# An antibody Fv against an ABM domain protein

The starting design was an antibody Fv, modelled against one face of an ABM domain-containing protein from Chloroflexota.

Target sequence: MISLHVYFNPKSGHEKSLENGISEKWITAMAKQKGFLKAVLLKKFEDSSLIKAGGKTPENVFEVISYWNSEEERLAWVAKPIHDQVFNPLIEISEEVSFTLQNVKHVWKF

Starting heavy and light chains: VH: QVQLKQSGPGLVQPSQSLSITCTVSGFSLRNYNVHWVRQSPGKGLEWLGVITNVGKTLYNTPFTSRLSINKDNSKSQVFFKMNSLQSNDTAIYYCARTQILDRGNFDYWGQGTLVTVSA VL: DILLTQSPVILSVSPGERVSFSCRASQSIKFHLHWYQQRTNGSPRLLIKYAENSMSGIPSRFSGSGSGTDFTLSINSVESEDIADYYCQQDYGVPLTFGAGTKLELK

Predicted structure:
């Protein structure tokens, strides 16, 4: 099991359209894929509140975490034409997009 | 319109350095990886290295001591430099791009730069 | 390094014939194989990624198949514009590697 973390900073005036494109297009198509387990769309906490709490301020406005049975199944998704159709428009309205991969060691369910 | 445009042809003397600029349009270097590939009669297509959207580099092992890839995101330019050229470095040099979530299939290529190392 | 062996070196065909290009890997690369077309004096053009996924704008006569070590590119009815060199390439391992190519020529 792996997690893919994708970080987005929208272009000026594109925050709402980016959020909608992520949820309505990209994650909707991703959720149909073999090996997909779950996804979470995160928006950064208000900076002043986070600083008051002593937290680290993230550089990204949005983060999408997706969980997959395997990296091979995630790459099989990226390989499909539908991925380019739903993801490339998100790149076009973003100032920056970056990612990381992590191995899921354990999951706790309470 | 996605385009990668490379600097013009190079005639290089032995032991000199090669410099090629790849100027991109229709996409941001902050969001795509750029690879370098050369093509020669002796070795065919040969992967040389990559600069990622976040500026990390990886070079093919034989070239690590003499290859440098840099970029300027604000100018939309990638800079390829290779030192200590020999006659077997005569090739067409390409820049090519890959989407950040992909591994290394090259959906758009530059036009190529013919580099001739005189004997 | 992962070696990609393409065969045959040259395919000589008439328009309308079906052709197949073979690419064999020195170890399993699963489906991490890509196919390129290169016309004379042109840059490589990505036709098919991940063994079987056609790029946008590629004619339907092109198809790819295979996994593991054995991969095939097919043209079901060759046209004169298909005269080119064809290369396979893997991104399963580092360094990325290419086959030596197969030349398609007209009889």

Binder residues are always marked heavy or light, and all others are the target's. Numbering is sequential along each chain, without an antibody scheme. Every structure and outcome here was computed, not measured.

The heavy CDR-H3 loop lay between the target's helices and strands, touching Leu4, Val78, Phe87 and Phe99. Heavy CDR-H1 and CDR-H2 met the strand around Val97, while the light chain covered the helix from Glu72 to Ala79.

## CDR-H3 and its neighbours

Trial 1 put lysine in place of both heavy Arg103, which rested on Leu75, and light Asn53, which grazed Ala79 and Pro81. The predicted change in binding was a decrease. Heavy Lys103 still met Leu75 and light Lys53 brushed only Ala79, differences too small to explain the result.

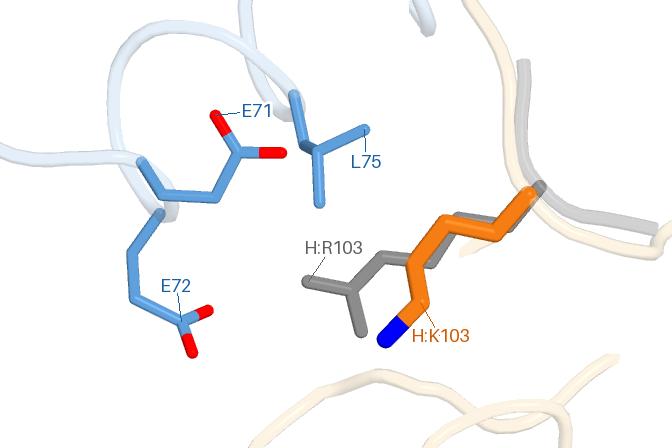
Lysine in place of heavy Arg103 near Glu71, Glu72 and Leu75, with the old side chain gray, the new one orange and target residues blue. Here and below, any dashes link polar atoms that lie close in one sampled model; only those that persist from model to model count as bonds in the text.

Trial 2 put glycine in place of heavy Thr98, which had no steady target contact, and valine in place of heavy Ile100, which lay against Val97, Ser98 and Phe99. This binder was predicted to outbind the starting design and became the best design so far. Heavy Val100 kept only Phe99, while heavy Leu101 reached Val6 and heavy Asn31 hydrogen-bonded to the Ser94 backbone. Glycine may have let the loop settle differently, though neither edit was tested alone.

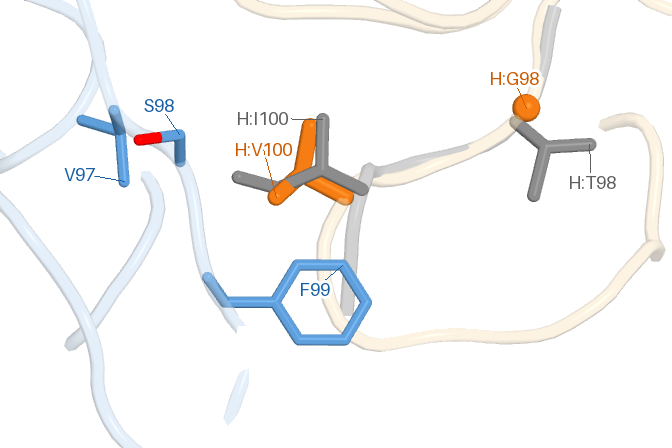
Valine in place of heavy Ile100 and glycine in place of heavy Thr98, with Val97, Ser98 and Phe99.

Trial 3 put serine in place of heavy Tyr32, which leaned on Ile91, and phenylalanine in place of heavy Leu101, which touched Val6, Phe87 and Phe99 and made a backbone hydrogen bond to Arg74. It was a far weaker predicted hit than the best design so far. The serine lost Ile91. The phenylalanine added Val78 and His83 but gave up the Arg74 bond, so its bulk may have displaced the loop.

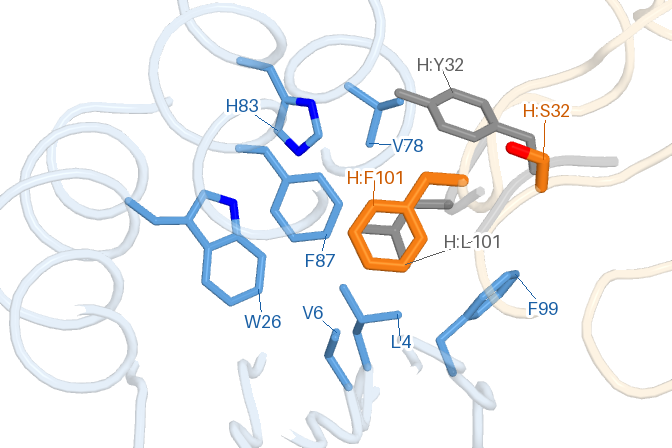
Phenylalanine in place of heavy Leu101 and serine in place of heavy Tyr32, with Val6, Val78, His83, Phe87 and Phe99.

Trial 4 put serine in place of heavy Asp102, which touched Val78, and aspartate in place of light Asn53, then hydrogen-bonded to the Ala79 backbone. Predicted binding strength came out far lower. Both new residues only skimmed the target, and light His32 lost Glu72. Aspartate cannot donate a hydrogen bond as asparagine does, which may account for part of the drop.

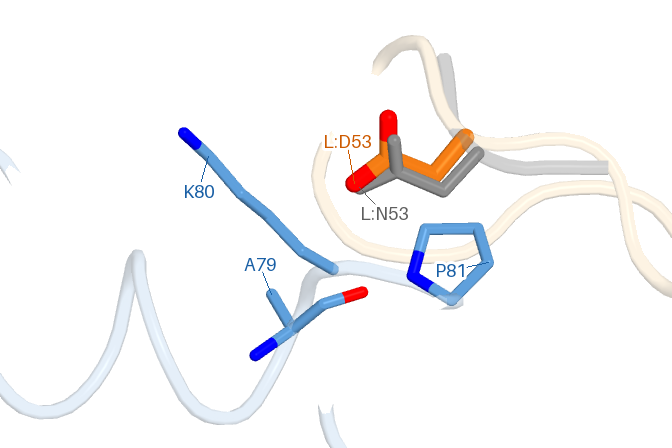
Aspartate in place of light Asn53, beside Ala79, Lys80 and Pro81.

Trial 5 put alanine in place of heavy Tyr32 on Ile91, aspartate in place of heavy Leu101 in its hydrophobic pocket, and tyrosine in place of light Lys30 on Glu72. Modelled binding decreased. The tyrosine kept Glu72, but the alanine lost Ile91. The aspartate hydrogen-bonded to His83 and kept Phe87 while losing Val6, Phe99 and Arg74. Burying a charge among nonpolar side chains was probably costly.

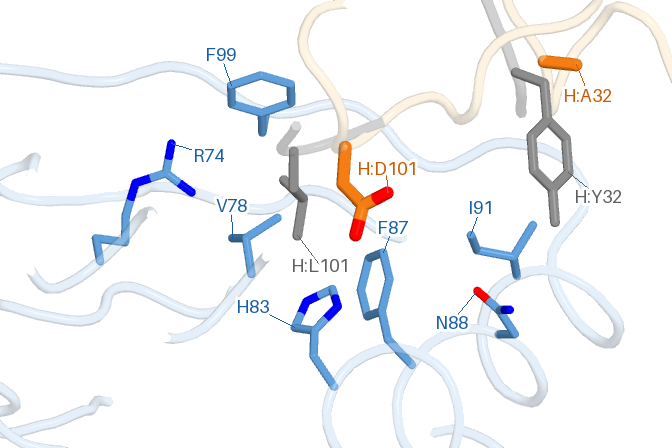
Aspartate in place of heavy Leu101 and alanine in place of heavy Tyr32, with His83, Phe87, Ile91 and Phe99.

## The strand edge and the hydrophobic pocket

Trial 6 put asparagine in place of heavy Thr52, which made no lasting target contact, and isoleucine in place of heavy Val100, which touched only Phe99. The binder was predicted to outbind the best design so far, and both edits were carried forward. The restored isoleucine spanned Phe87, Val97 and Phe99, so its extra carbon plausibly filled the space better. Heavy Asn52 stayed off the target, although an indirect contribution is possible.

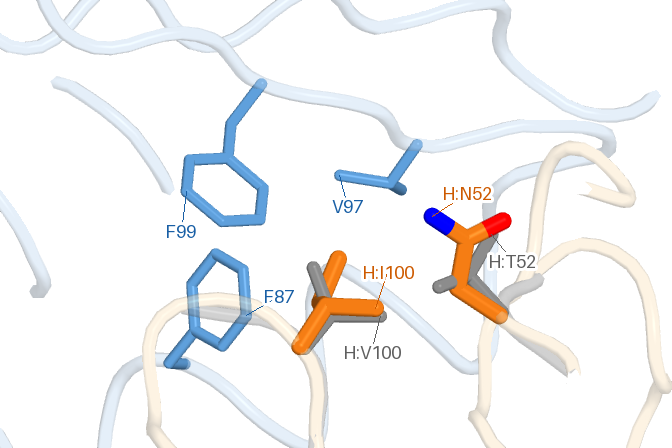
Isoleucine in place of heavy Val100 and asparagine in place of heavy Thr52, with Phe87, Val97 and Phe99.

Trial 7 put tyrosine in place of that heavy Ile100 and methionine in place of light Tyr50, which covered Ala79. The prediction was a far weaker hit. Yet the new tyrosine hydrogen-bonded to the backbone from Val97 to Phe99, and the methionine added Leu75. Neighbours lost contacts, including heavy Asn31 with Glu96 and light Phe31 with Leu75, suggesting that the additions came at the expense of the wider fit.

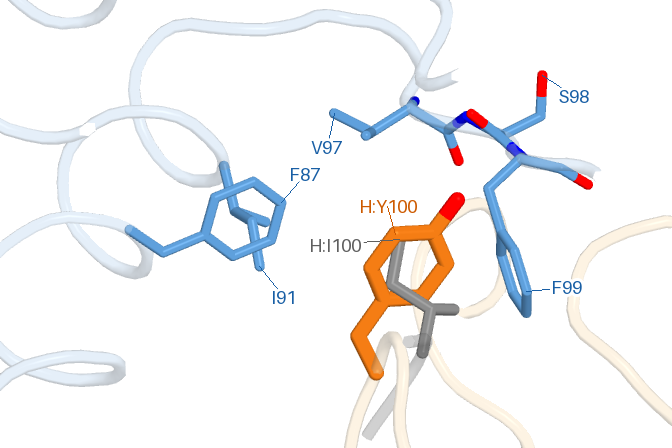
Tyrosine in place of heavy Ile100, with Phe87, Val97, Ser98 and Phe99.

Trial 8 put isoleucine in place of heavy Leu101, seated against Val6, Phe87 and Phe99, and serine in place of light Asn53, now resting on Ala79. Binding was computed to be weaker than for the best design so far. The serine kept Ala79, and the isoleucine kept the Arg74 bond but traded Val6 for His83. Branching nearer the backbone may suit this pocket less well.

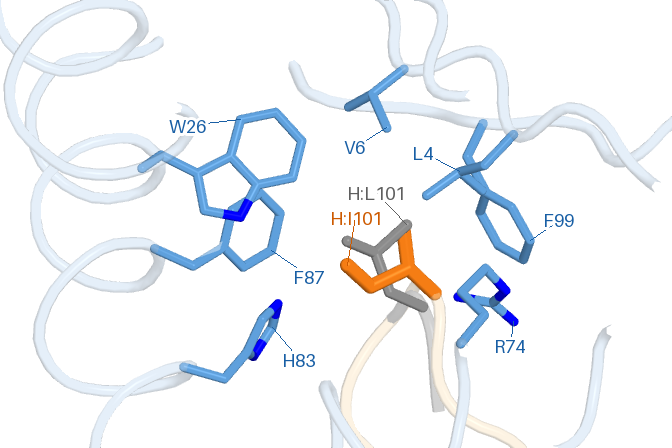
Isoleucine in place of heavy Leu101, with Val6, Arg74, His83, Phe87 and Phe99.

Trial 9 put phenylalanine in place of heavy Asn31, which touched Ile91 and Glu96 and hydrogen-bonded to the Val97 backbone. It also put arginine in place of heavy Tyr32 on Ile91, and glutamate in place of heavy Asp102 on Val78. Predicted binding decreased. The phenylalanine spread along the strand without the hydrogen bond, the arginine only grazed Asn88 and Ile91, and the glutamate brought its charge close to Asp84. Any of these could have hurt.

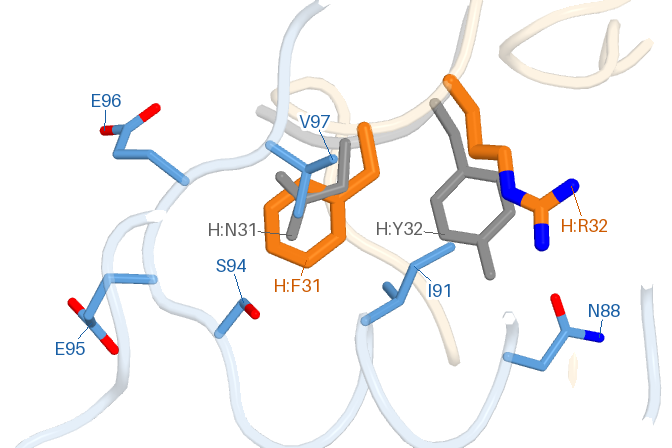
Phenylalanine in place of heavy Asn31 and arginine in place of heavy Tyr32, with Asn88, Ile91, Glu96 and Val97.

## The acidic rim and nearby contacts

Trial 10 put lysine in place of heavy Gln99, which brushed Asp84 and Asn88, and tryptophan in place of heavy Arg103, which lay on Leu75 and now paired with Glu72. This binder was predicted to roughly match the best design so far and was not kept. The lysine formed a salt bridge with Asp84, while the tryptophan hydrogen-bonded to Glu71 and touched Leu75 and the target's own Leu101. These gains may have offset the lost Glu72 bridge.

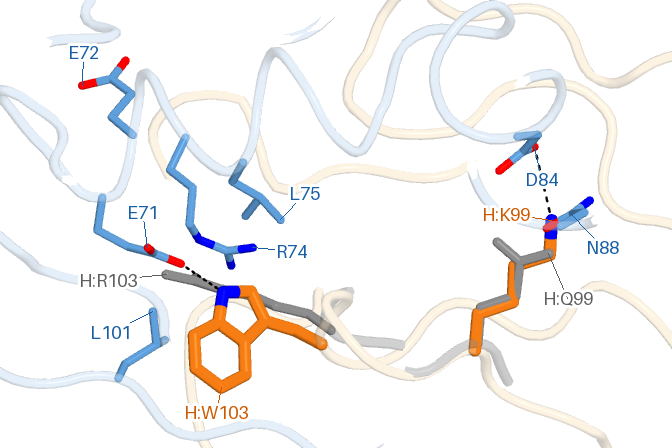
Tryptophan in place of heavy Arg103 and lysine in place of heavy Gln99, with the target's Glu71, Glu72, Leu75, Asp84 and Leu101.

Trial 11 put valine in place of heavy Leu101, which reached into the pocket as far as Val6, and glutamate in place of light Lys30, then salt-bridged to Glu72. It was a far weaker hit in the model. The valine kept Arg74, Phe87 and Phe99 but fell short of Val6, and the glutamate set two negative charges side by side. Both poorer filling and repulsion probably contributed.

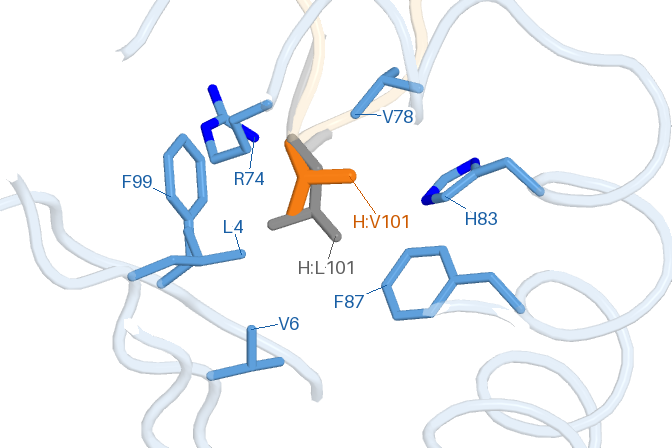
Valine in place of heavy Leu101, with Val6, Arg74, Phe87 and Phe99.

Trial 12 put aspartate in place of heavy Asn53, which hydrogen-bonded to the Val97 backbone, and leucine in place of light Tyr50 on Ala79. Predicted binding strength was far lower. The leucine kept Ala79, but the aspartate lost the hydrogen bond and light Lys49 lost its salt bridge with Asp84. The missing polar links are a likely cause, and the light-chain ring may also have supported its neighbours.

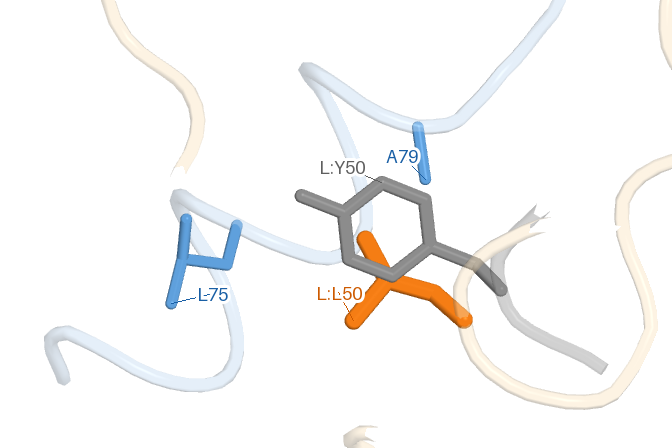
Leucine in place of light Tyr50, beside Leu75 and Ala79.

Trial 13 put valine in place of heavy Ile100, which spanned Phe87, Val97 and Phe99, and glycine in place of light Tyr92, which skimmed Glu72. The computed effect on binding was a decrease. The valine held only Phe87, and the glycine made no steady contact. Together with trial 6, this suggests that isoleucine fitted better and that trial 2 may have gained despite its valine.

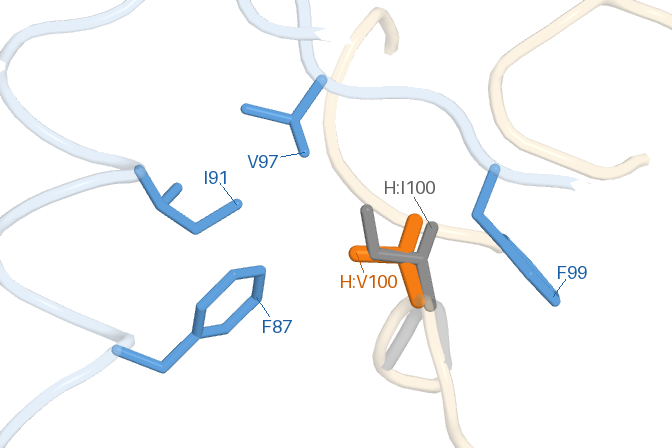
Valine in place of heavy Ile100, with Phe87, Val97 and Phe99.

## The light chain along the helices

Trial 14 put threonine in place of heavy Tyr32 on Ile91, isoleucine in place of heavy Leu101 in the pocket, and methionine in place of light Phe31, which covered Leu75 and Ala76. The binder was predicted to underperform the best design so far. The threonine lost Ile91, the isoleucine again swapped Val6 for His83, and the methionine moved to Glu72. Nonpolar contact thinned at all three sites, which could explain the loss.

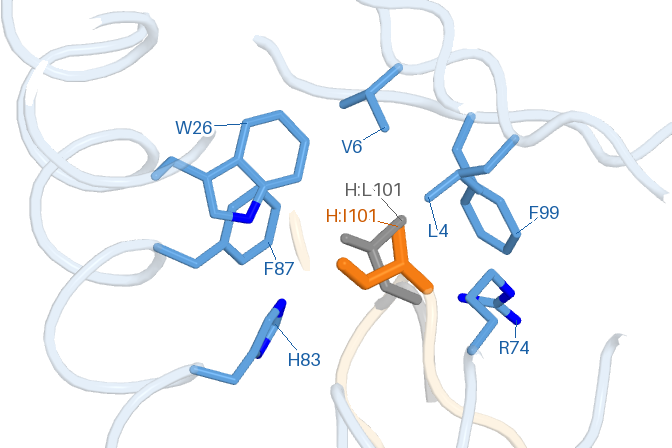
Isoleucine in place of heavy Leu101, with Leu4, Val6, His83, Phe87 and Phe99.

Trial 15 put proline in place of heavy Val54, which grazed Ser98, and glutamate in place of light Lys49, a framework residue touching Ala79 and salt-bridged to Asp84. The result was a weaker predicted hit. The proline had no steady target contact, and the glutamate faced Asp84 with a like charge. Turning attraction into repulsion is the likelier explanation.

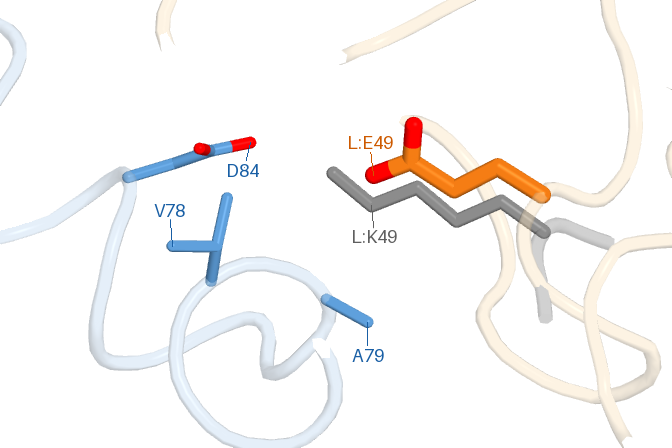
Glutamate in place of light Lys49, with Val78, Ala79 and Asp84.

Trial 16 put glutamate in place of heavy Tyr32 on Ile91 and glutamine in place of light Asn53 on Ala79. Binding was expected to be far weaker. The glutamine kept Ala79, but the glutamate lost Ile91, and light His32 let go of Glu72. Losses on both chains hint at a shift in how the Fv sat.

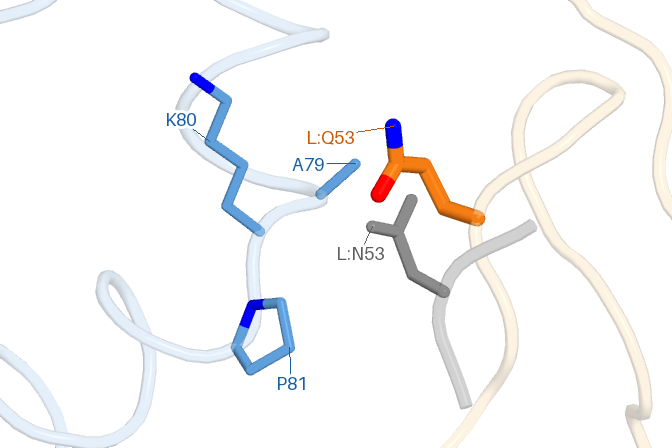
Glutamine in place of light Asn53, beside Ala79, Lys80 and Pro81.

Trial 17 put leucine in place of light Ser54, which brushed Pro81, along with asparagine in place of light Asp91 and serine in place of light Pro95, neither in steady contact with the target. Predicted binding increased, and all three edits were kept. The new residues added no contacts, and heavy Leu101 exchanged Val6 for Val78, so the contacts do not explain the gain. Removing a negative charge may have helped against this acidic site.

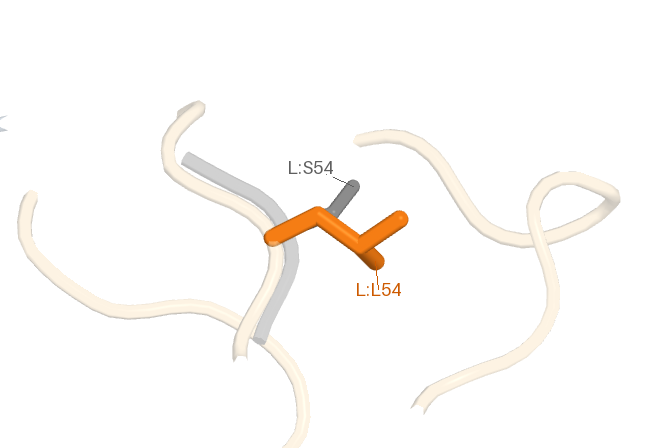
Leucine in place of light Ser54, with no target residue close enough to be drawn.

## What this target wants

Trial 17 gave the best design overall, with a confidently modelled interface and far better predicted binding than the start. It differed from the start by heavy Asn52 and Gly98 and light Leu54, Asn91 and Ser95.

Final heavy and light chains: VH: QVQLKQSGPGLVQPSQSLSITCTVSGFSLRNYNVHWVRQSPGKGLEWLGVINNVGKTLYNTPFTSRLSINKDNSKSQVFFKMNSLQSNDTAIYYCARGQILDRGNFDYWGQGTLVTVSA VL: DILLTQSPVILSVSPGERVSFSCRASQSIKFHLHWYQQRTNGSPRLLIKYAENLMSGIPSRFSGSGSGTDFTLSINSVESEDIADYYCQQNYGVSLTFGAGTKLELK

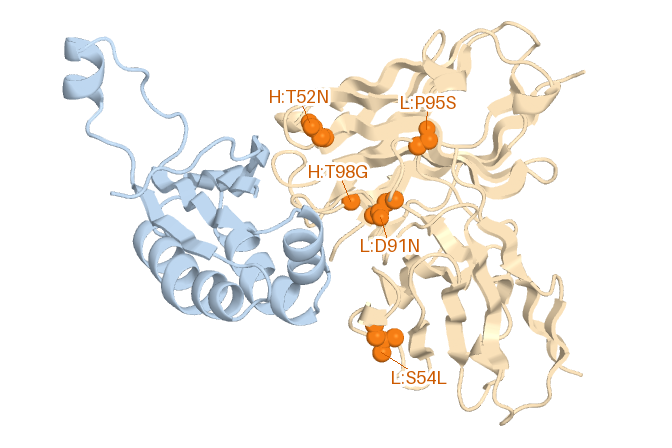
The whole final complex, with the target pale blue, the binder pale orange and side chains that differ from the start as orange spheres.

Every trial combined edits, so single-position preferences are inferences. The predictions favor a medium-sized aliphatic core, with heavy Ile100 against Phe87, Val97 and Phe99, and heavy Leu101 against Val78, Phe87 and Phe99, its backbone bonded to Arg74. The Val6 contact appeared dispensable, but every variant replacing that leucine fared worse.

Around the core, they favor aromatic rings at heavy Tyr32 on Ile91, light Phe31 on Leu75 and Ala76, and light Tyr50 on Ala79. They also favor heavy Asn31 and Asn53 as hydrogen-bond partners for the Val97 backbone, and light Asn53 beside Ala79. The acidic rim suits positive or hydrogen-bonding side chains: light Lys49 at Asp84, light Lys30 and His32 at Glu72, and heavy Arg103 at Glu71.

The predictions argue against new negative charges near Glu72 or Asp84, and against aromatic or charged residues in the core. They favor preserving the interface residues while varying those just behind them, where all five retained changes lay.